# Redesigning a helical minibinder for a Sphingomonadales protein

The starting design was an 81-residue minibinder whose three helices lay against the strands and loops of a PEP-CTERM protein-sorting domain-containing protein from Sphingomonadales. All structures here were computed, so every effect on binding is a prediction rather than a measurement.

Target sequence: MKKLALGMVTAMVLAASPAYAAPLLFNFSGPSGTAVFQLDSNPMPAFSQTFLGSDQFSFNNVAGTFGGVAGTASTVSFGNGLFSSLSINAANLGFTQFNAPTLFSGSPGNPTFLTGSFTLINPFFGNGQLTISPITAAVPEPTTWAMMVLGMGVVGFAMRRRRAVTTRVTYAA

Starting binder: DKKVAKLYKELHAKGDNAKDPQEKENYYEIQFIHFQIVMAYRKLKAIFDDDDDDDDDEDYKIYKYIKKEKKKMIKKASKIL

The two are predicted to dock like this:
Amino acid sequence: MKKLALGMVTAMVLAASPAYAAPLLFNFSGPSGTAVFQLDSNPMPAFSQTFLGSDQFSFNNVAGTFGGVAGTASTVSFGNGLFSSLSINAANLGFTQFNAPTLFSGSPGNPTFLTGSFTLINPFFGNGQLTISPITAAVPEPTTWAMMVLGMGVVGFAMRRRRAVTTRVTYAA
Amino acid sequence: DKKVAKLYKELHAKGDNAKDPQEKENYYEIQFIHFQIVMAYRKLKAIFDDDDDDDDDEDYKIYKYIKKEKKKMIKKASKIL
């Protein structure tokens, strides 16, 4: 009982802390220019809908840098299925839109954005790229953490190569 | 489709060149809808090209809707251009 309770308490404390400070950095590059802006990872959009099984949500007056100029996008929209995966309407960028792998999970009224790098597809005006990443302060901790993860990854990779020669033959064969 | 790509490019140019804010927003809305219809149509056409699916299929109803909207969009774009 004590061992399970201690483990559960530790996990609950860690899970509770990140939810309050989880803005994401959206870095877009496309044929019409660039956009850099921030949104919460689990936001309440200004508008959302479901139509014919497809979800869409949008944000109004999104602050950021658009076309290299600090300002606002009048609308930034996300969707799946029948809707564009991403659209941005900003004065120094114009209106640009793309399909992509789904950029979010959950309901359109309270979605959770996925992180990563995404190729944006527009067969009419050319493709773009979107990176959605956690916002990390320029604090040594993220760098130290990354080096520790890389170190463990390299060791684990080397161990997997040796296991892959000996052990993976057993599993795959 | 070459026709669809040409209409989309012309709509984009009209939106970019429009000086009236309301007119610019209208062209942007048309572009938004145009892209969504065309991309959805491409996806659904690959599924239902043979026209042999059950009429009660919800996906087939969506395909018919998108096909009809694509036709309307081409007409509307042709009038504007």

Helix 1 covered the target's loop residues F124 and F125. Helix 2 crossed the strand carrying target F95 and Q97 and reached the loop from L82 to S84. Helix 3 rested on target F51, L52 and L82.

Each step made substitutions in the binder and was compared with the parent sequence, the best design up to that point.

## 1. H12Q and F32K

Binder H12, in helix 1, touched target F125, while F32, in helix 2, lay against target S87 and F95. The variant ranked far lower and could not be placed reliably on the target. Both substitutions removed a ring from beside a target phenylalanine, but either one could have been responsible for the drop.

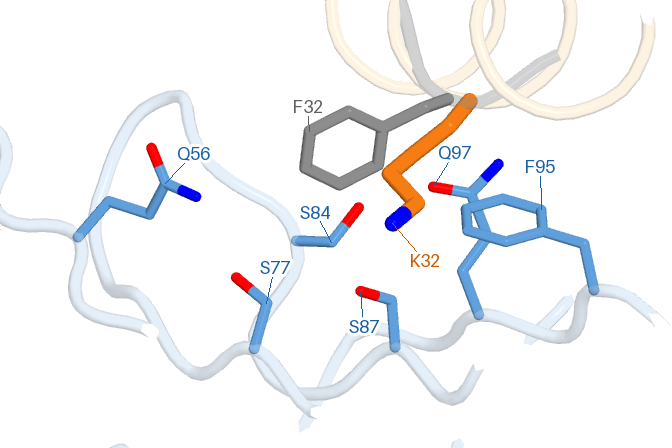
F32K overlaid on the parent's pose near target S87 and F95, with the old side chain gray, the new one orange and target residues blue. Only one of the repeated predictions is pictured each time, with dashes for its possible hydrogen bonds; some don't hold up in repeat predictions, and the text doesn't count them.

## 2. Q31L, Q36F, I62V and Y65I

In helix 2, Q31 contacted target F95 and Q97, and Q36 hydrogen-bonded to the backbone of target S84. In helix 3, I62 and Y65 together covered target F51, L52 and L82. The modelled interaction got much weaker, and no dependable pose emerged. Phenylalanine cannot supply glutamine's side-chain hydrogen bond, and the smaller helix 3 residues may have left gaps.

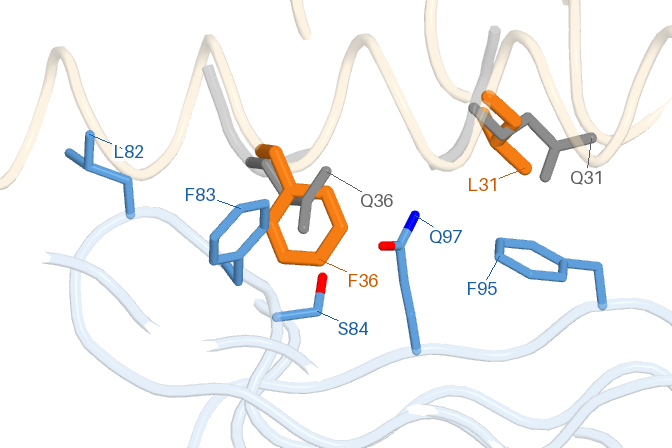
Q36F and Q31L overlaid on the parent's pose, with target F83, S84, F95 and Q97.

## 3. M39Y and Y65F

Binder M39, in helix 2, leaned on target P123, and binder Y65 on target F51 and L52. The predicted effect was strongly negative, leaving the binder's position uncertain. A rigid ring may have fitted poorly where flexible methionine had been, although losing the Y65 hydroxyl could also have mattered.

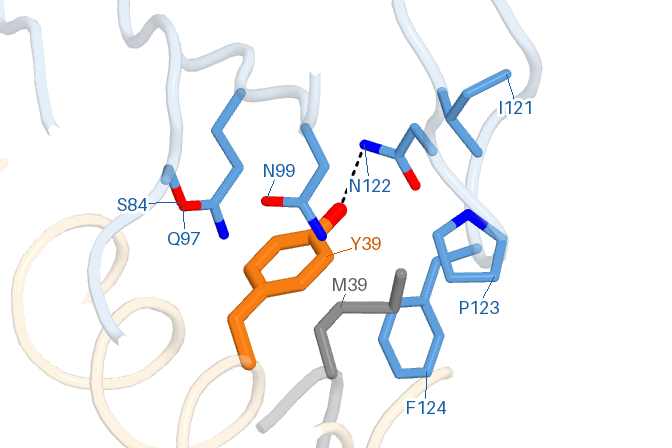
M39Y beside target N122, P123 and F124.

## 4. V4I, E25Q, Y28Q and Q31L

Binder V4 touched target F124, while E25 had no steady partner. In helix 2, Y28 covered target N89, G94 and F95, and binder Q31 met target F95 and Q97. This variant was far inferior by the score and had no trustworthy pose. Losing the broad tyrosine ring beside target F95 was one plausible cause.

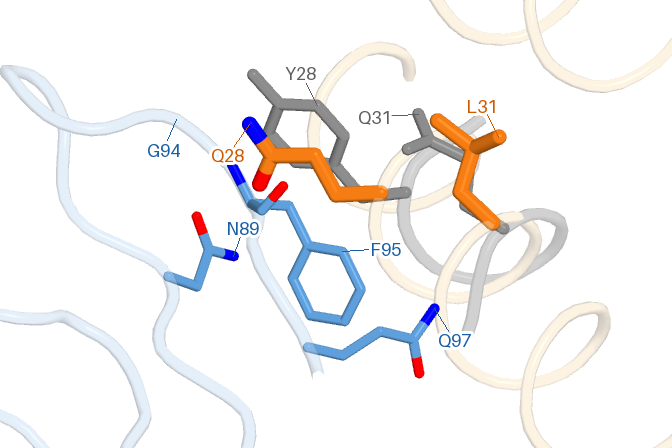
Y28Q and Q31L overlaid on the parent's pose, with target N89, G94, F95 and Q97.

## 5. K3E and Q36D

Binder K3, in helix 1, made no steady target contact. Binder Q36 sat against target F83 and S84 and hydrogen-bonded to the serine's backbone. The modelled interaction got much stronger, and this variant became the parent sequence.

D36 kept those contacts and added another hydrogen bond to target S84, while E3 still had no steady partner. Binder Y8 gained packing against target Q97 and a hydrogen bond to N122, and binder K9 reached target F124. Meanwhile, binder Q31 lost its backbone hydrogen bond to target Q97, and V38 eased away from target F124.

The short aspartate probably suited the serine loop, since carboxylates readily accept hydrogen bonds from hydroxyls and backbone amides. Its effect was not separated from that of K3E, however.

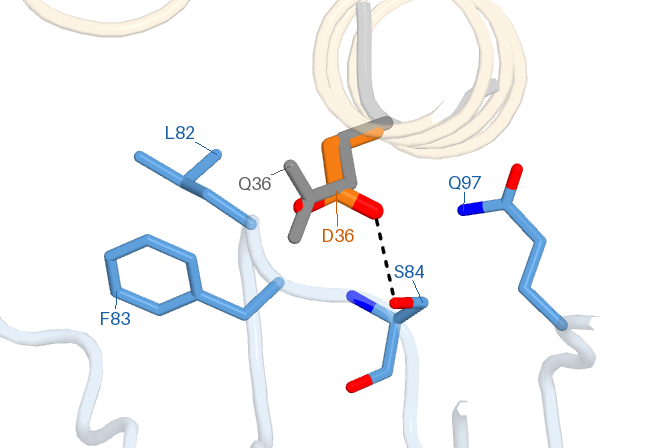
Q36D with target L82, F83, S84 and Q97.

## 6. F35P and D36Y

Binder F35 sat centrally in helix 2, touching target S84, Q97, F98, N99, N122 and F124. Its neighbour D36 hydrogen-bonded to target S84. The pair ranked far lower, with no reliable placement. Proline probably disturbed the helix as well as removing the ring, and tyrosine may have been too large for aspartate's place.

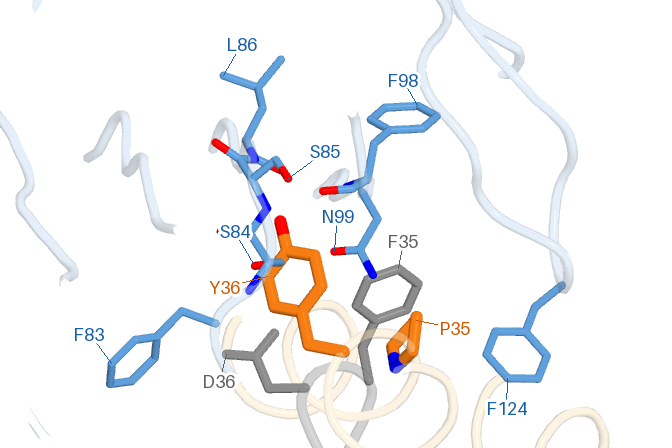
F35P and D36Y overlaid on the parent's pose, with target F83, S84, F98 and F124.

## 7. F35T and V38W

Binder F35 bridged the target's strand and loops, whereas V38, a turn further along, only grazed target F124. The predicted effect was sharply negative, and the complex was left unresolved. Threonine probably left the central space underfilled, and a large ring nearby evidently did not compensate.

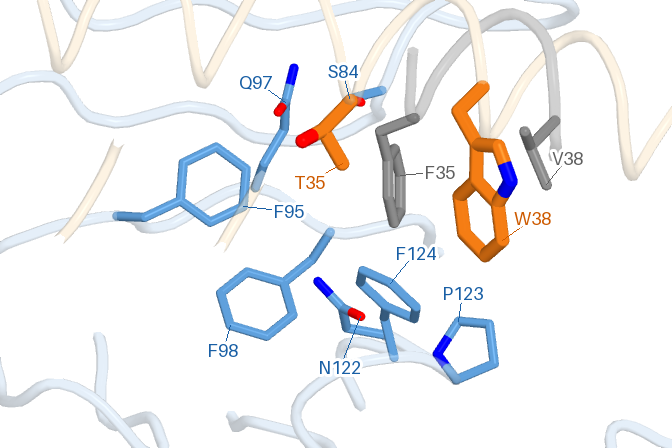
F35T and V38W among target S84, Q97, N122 and F124.

## 8. A5T and Q31T

Binder A5, in helix 1, touched target F124, and binder Q31 rested on target F95. By the score, the variant was far inferior. Both threonines kept those partners, but binder V4 lost target F124, and binder Y8 lost its packing on target Q97 and its hydrogen bond to N122. Threonine branches close to the backbone and is a modest helix former, so either substitution may have nudged helix 1 out of place.

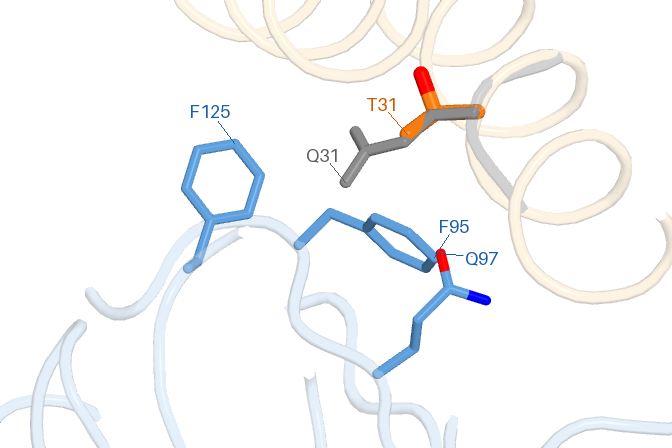
Q31T near target F95, Q97 and F125.

## 9. F32K, D57Y, M73I and S78K

In the parent sequence, F32 touched target S87 and F95 and made a backbone hydrogen bond to Q97. Binder D57, M73 and S78, all in helix 3, had no steady target contacts. The variant ranked higher, and all four substitutions were carried forward.

K32 kept only the contact with target F95, and the new helix 3 residues stayed out of the interface. Binder R42 gained packing on target F124, while D36 lost its packing on target S84 but kept its hydrogen bonds. These contacts did not clearly explain the gain.

F32K had also appeared in step 1, which suggested that H12Q did the damage there or that lysine depended on the surrounding sequence.

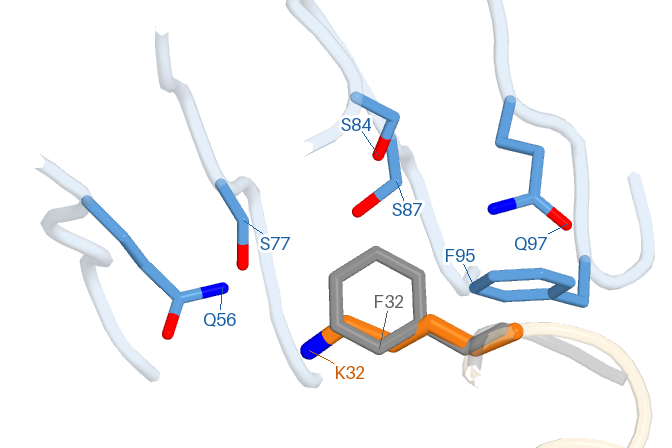
F32K with target S87, F95 and Q97.

## 10. Q31M and D36T

Binder Q31 lay against target F95, while binder D36 touched target F83 and hydrogen-bonded to S84. The modelled interaction weakened greatly, with no convincing pose. Threonine lacks aspartate's charge and shape, so it may have failed to hold the serine loop. Methionine also removed a polar group at position 31.

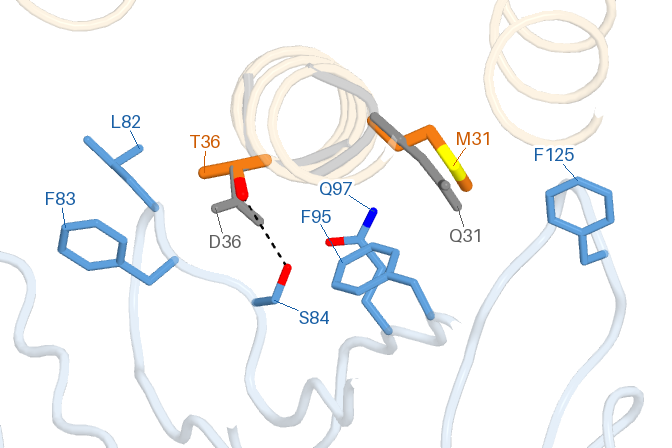
D36T and Q31M beside target F83, S84, F95 and Q97.

## 11. K32T, F35S, D36N and Y65F

Along helix 2, K32 touched target F95, F35 filled the centre of the site, and D36 engaged target F83 and S84. Binder Y65 covered target F51 and L52. The combination ranked far lower, and its placement was uncertain. Shrinking F35 to serine was a likely contributor, which left the milder D36N and Y65F impossible to judge.

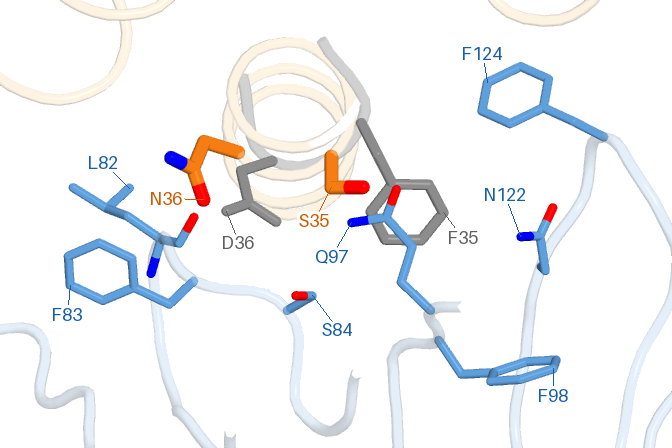
F35S and D36N overlaid on the parent's pose, with target F83, S84, Q97 and F124.

## 12. F35N, A40L, R42L and K43R

Beyond the central F35 in helix 2, A40 touched target L82, R42 lay on target F124, and K43 hydrogen-bonded to the backbone of target G81. The predicted effect was heavily negative, without a credible pose. Asparagine probably could not replace the ring's nonpolar surface, and leucine at position 40 may have crowded target L82.

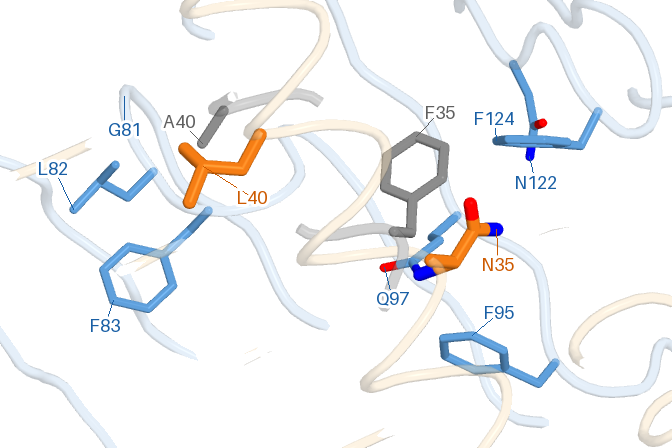
F35N and A40L near target G81, L82, Q97 and F124.

## 13. E25K, F35H, V38M and A40L

Binder E25 by now hydrogen-bonded to target N89. Binder F35 held the centre, V38 brushed target F124, and A40 met target L82. The result was far inferior by the score, and no arrangement could be trusted. Histidine kept a ring at position 35, but perhaps one too small and polar. The charge reversal at 25 or the added bulk at 38 and 40 could also have contributed.

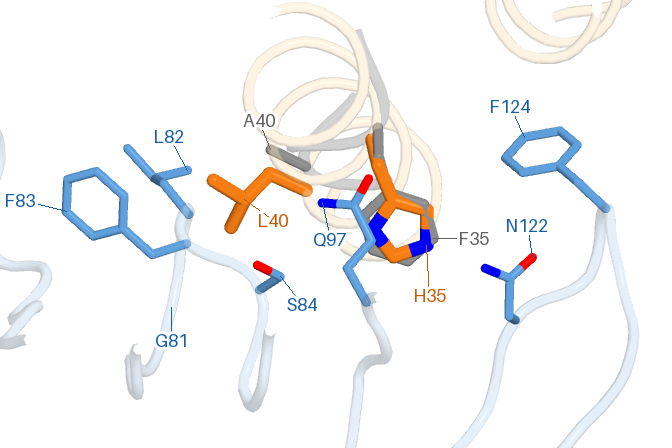
F35H and A40L overlaid on the parent's pose, with target L82, S84, Q97 and F124.

## 14. Y28Q and I66W

Binder Y28 rested on target F95, and I66, in helix 3, on target L82. The modelled interaction became much weaker, and the binder found no well-defined position. As in step 4, removing the Y28 ring may have cost useful packing, though tryptophan could also have been too bulky beside target L82.

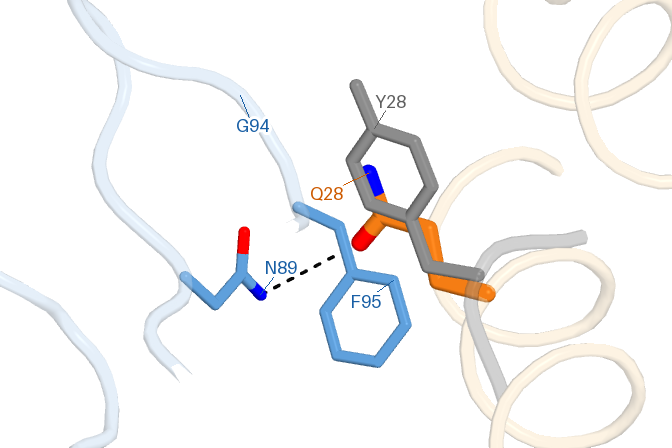
Y28Q next to target N89, G94 and F95.

## 15. Y8Q, K9R, R42P and L44R

Binder Y8 hydrogen-bonded to target Q97 and N122 and lay against Q97, F124 and F125. Binder K9 touched both of those phenylalanines, R42 touched target F124, and L44 skimmed target L82. The variant ranked far lower.

Q8 still reached both phenylalanines but lost target Q97 and N122, and R9 kept only target F125. Neither P42 nor R44 had a steady partner. Binder F35 lost target N99 and I62 lost target L82, although K32 and D36 gained packing on target Q97 and S84, respectively. Glutamine probably lacked tyrosine's reach, and proline may have distorted helix 2.

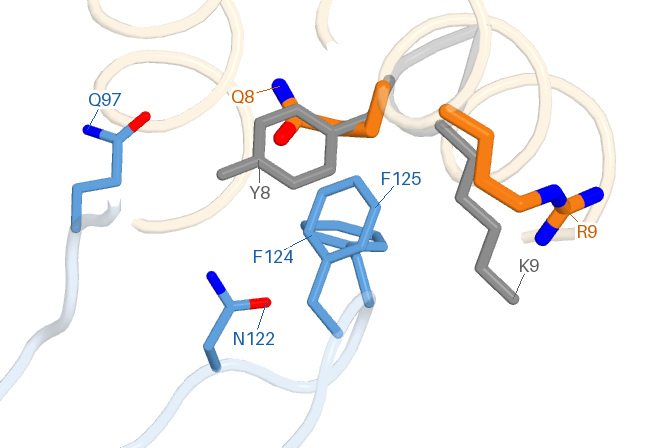
Y8Q and K9R with target Q97, N122, F124 and F125.

## The final design and what the target favors

The best design came from step 9 and ranked far higher than the start. It carried K3E, F32K, Q36D, D57Y, M73I and S78K, and its interface was predicted with confidence.

Final binder: DKEVAKLYKELHAKGDNAKDPQEKENYYEIQKIHFDIVMAYRKLKAIFDDDDDDDDYEDYKIYKYIKKEKKKIIKKAKKIL

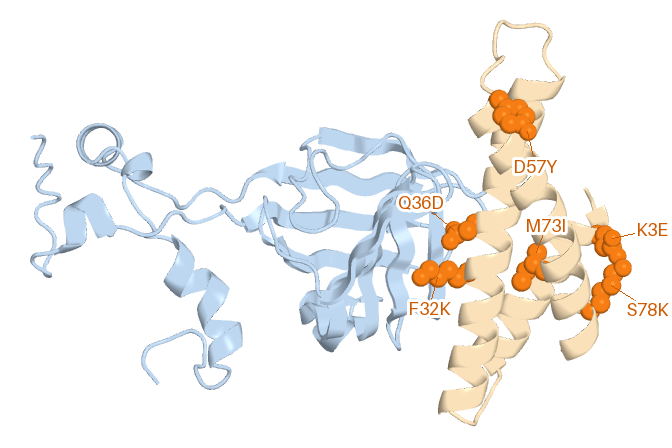
The whole final complex, with the target pale blue, the binder pale orange and side chains that differ from the start as orange spheres.

Every step changed several residues, so preferences at single positions remain inferences. The predictions favored phenylalanine at binder position 35, between the target's strand and loops, with aspartate at 36 to hydrogen-bond to target S84. Binder Y8 combined packing on target F124 and F125 with hydrogen bonds to Q97 and N122. Binder Y28 and Q31 surrounded target F95, alongside position 32, where lysine could stand in for a ring. At the other edge, the binder's small A40 and larger I62, Y65 and I66 covered the hydrophobic patch of target F51, L52 and L82.

The predictions disfavored variants with a smaller or more polar residue at 35, a ring at 36, glutamine in place of Y8 or Y28, extra bulk facing target L82, or proline in helix 2. Overall, they favored intact helices that covered the target's exposed phenylalanines and leucines and held a short hydrogen-bond acceptor against its serine loop.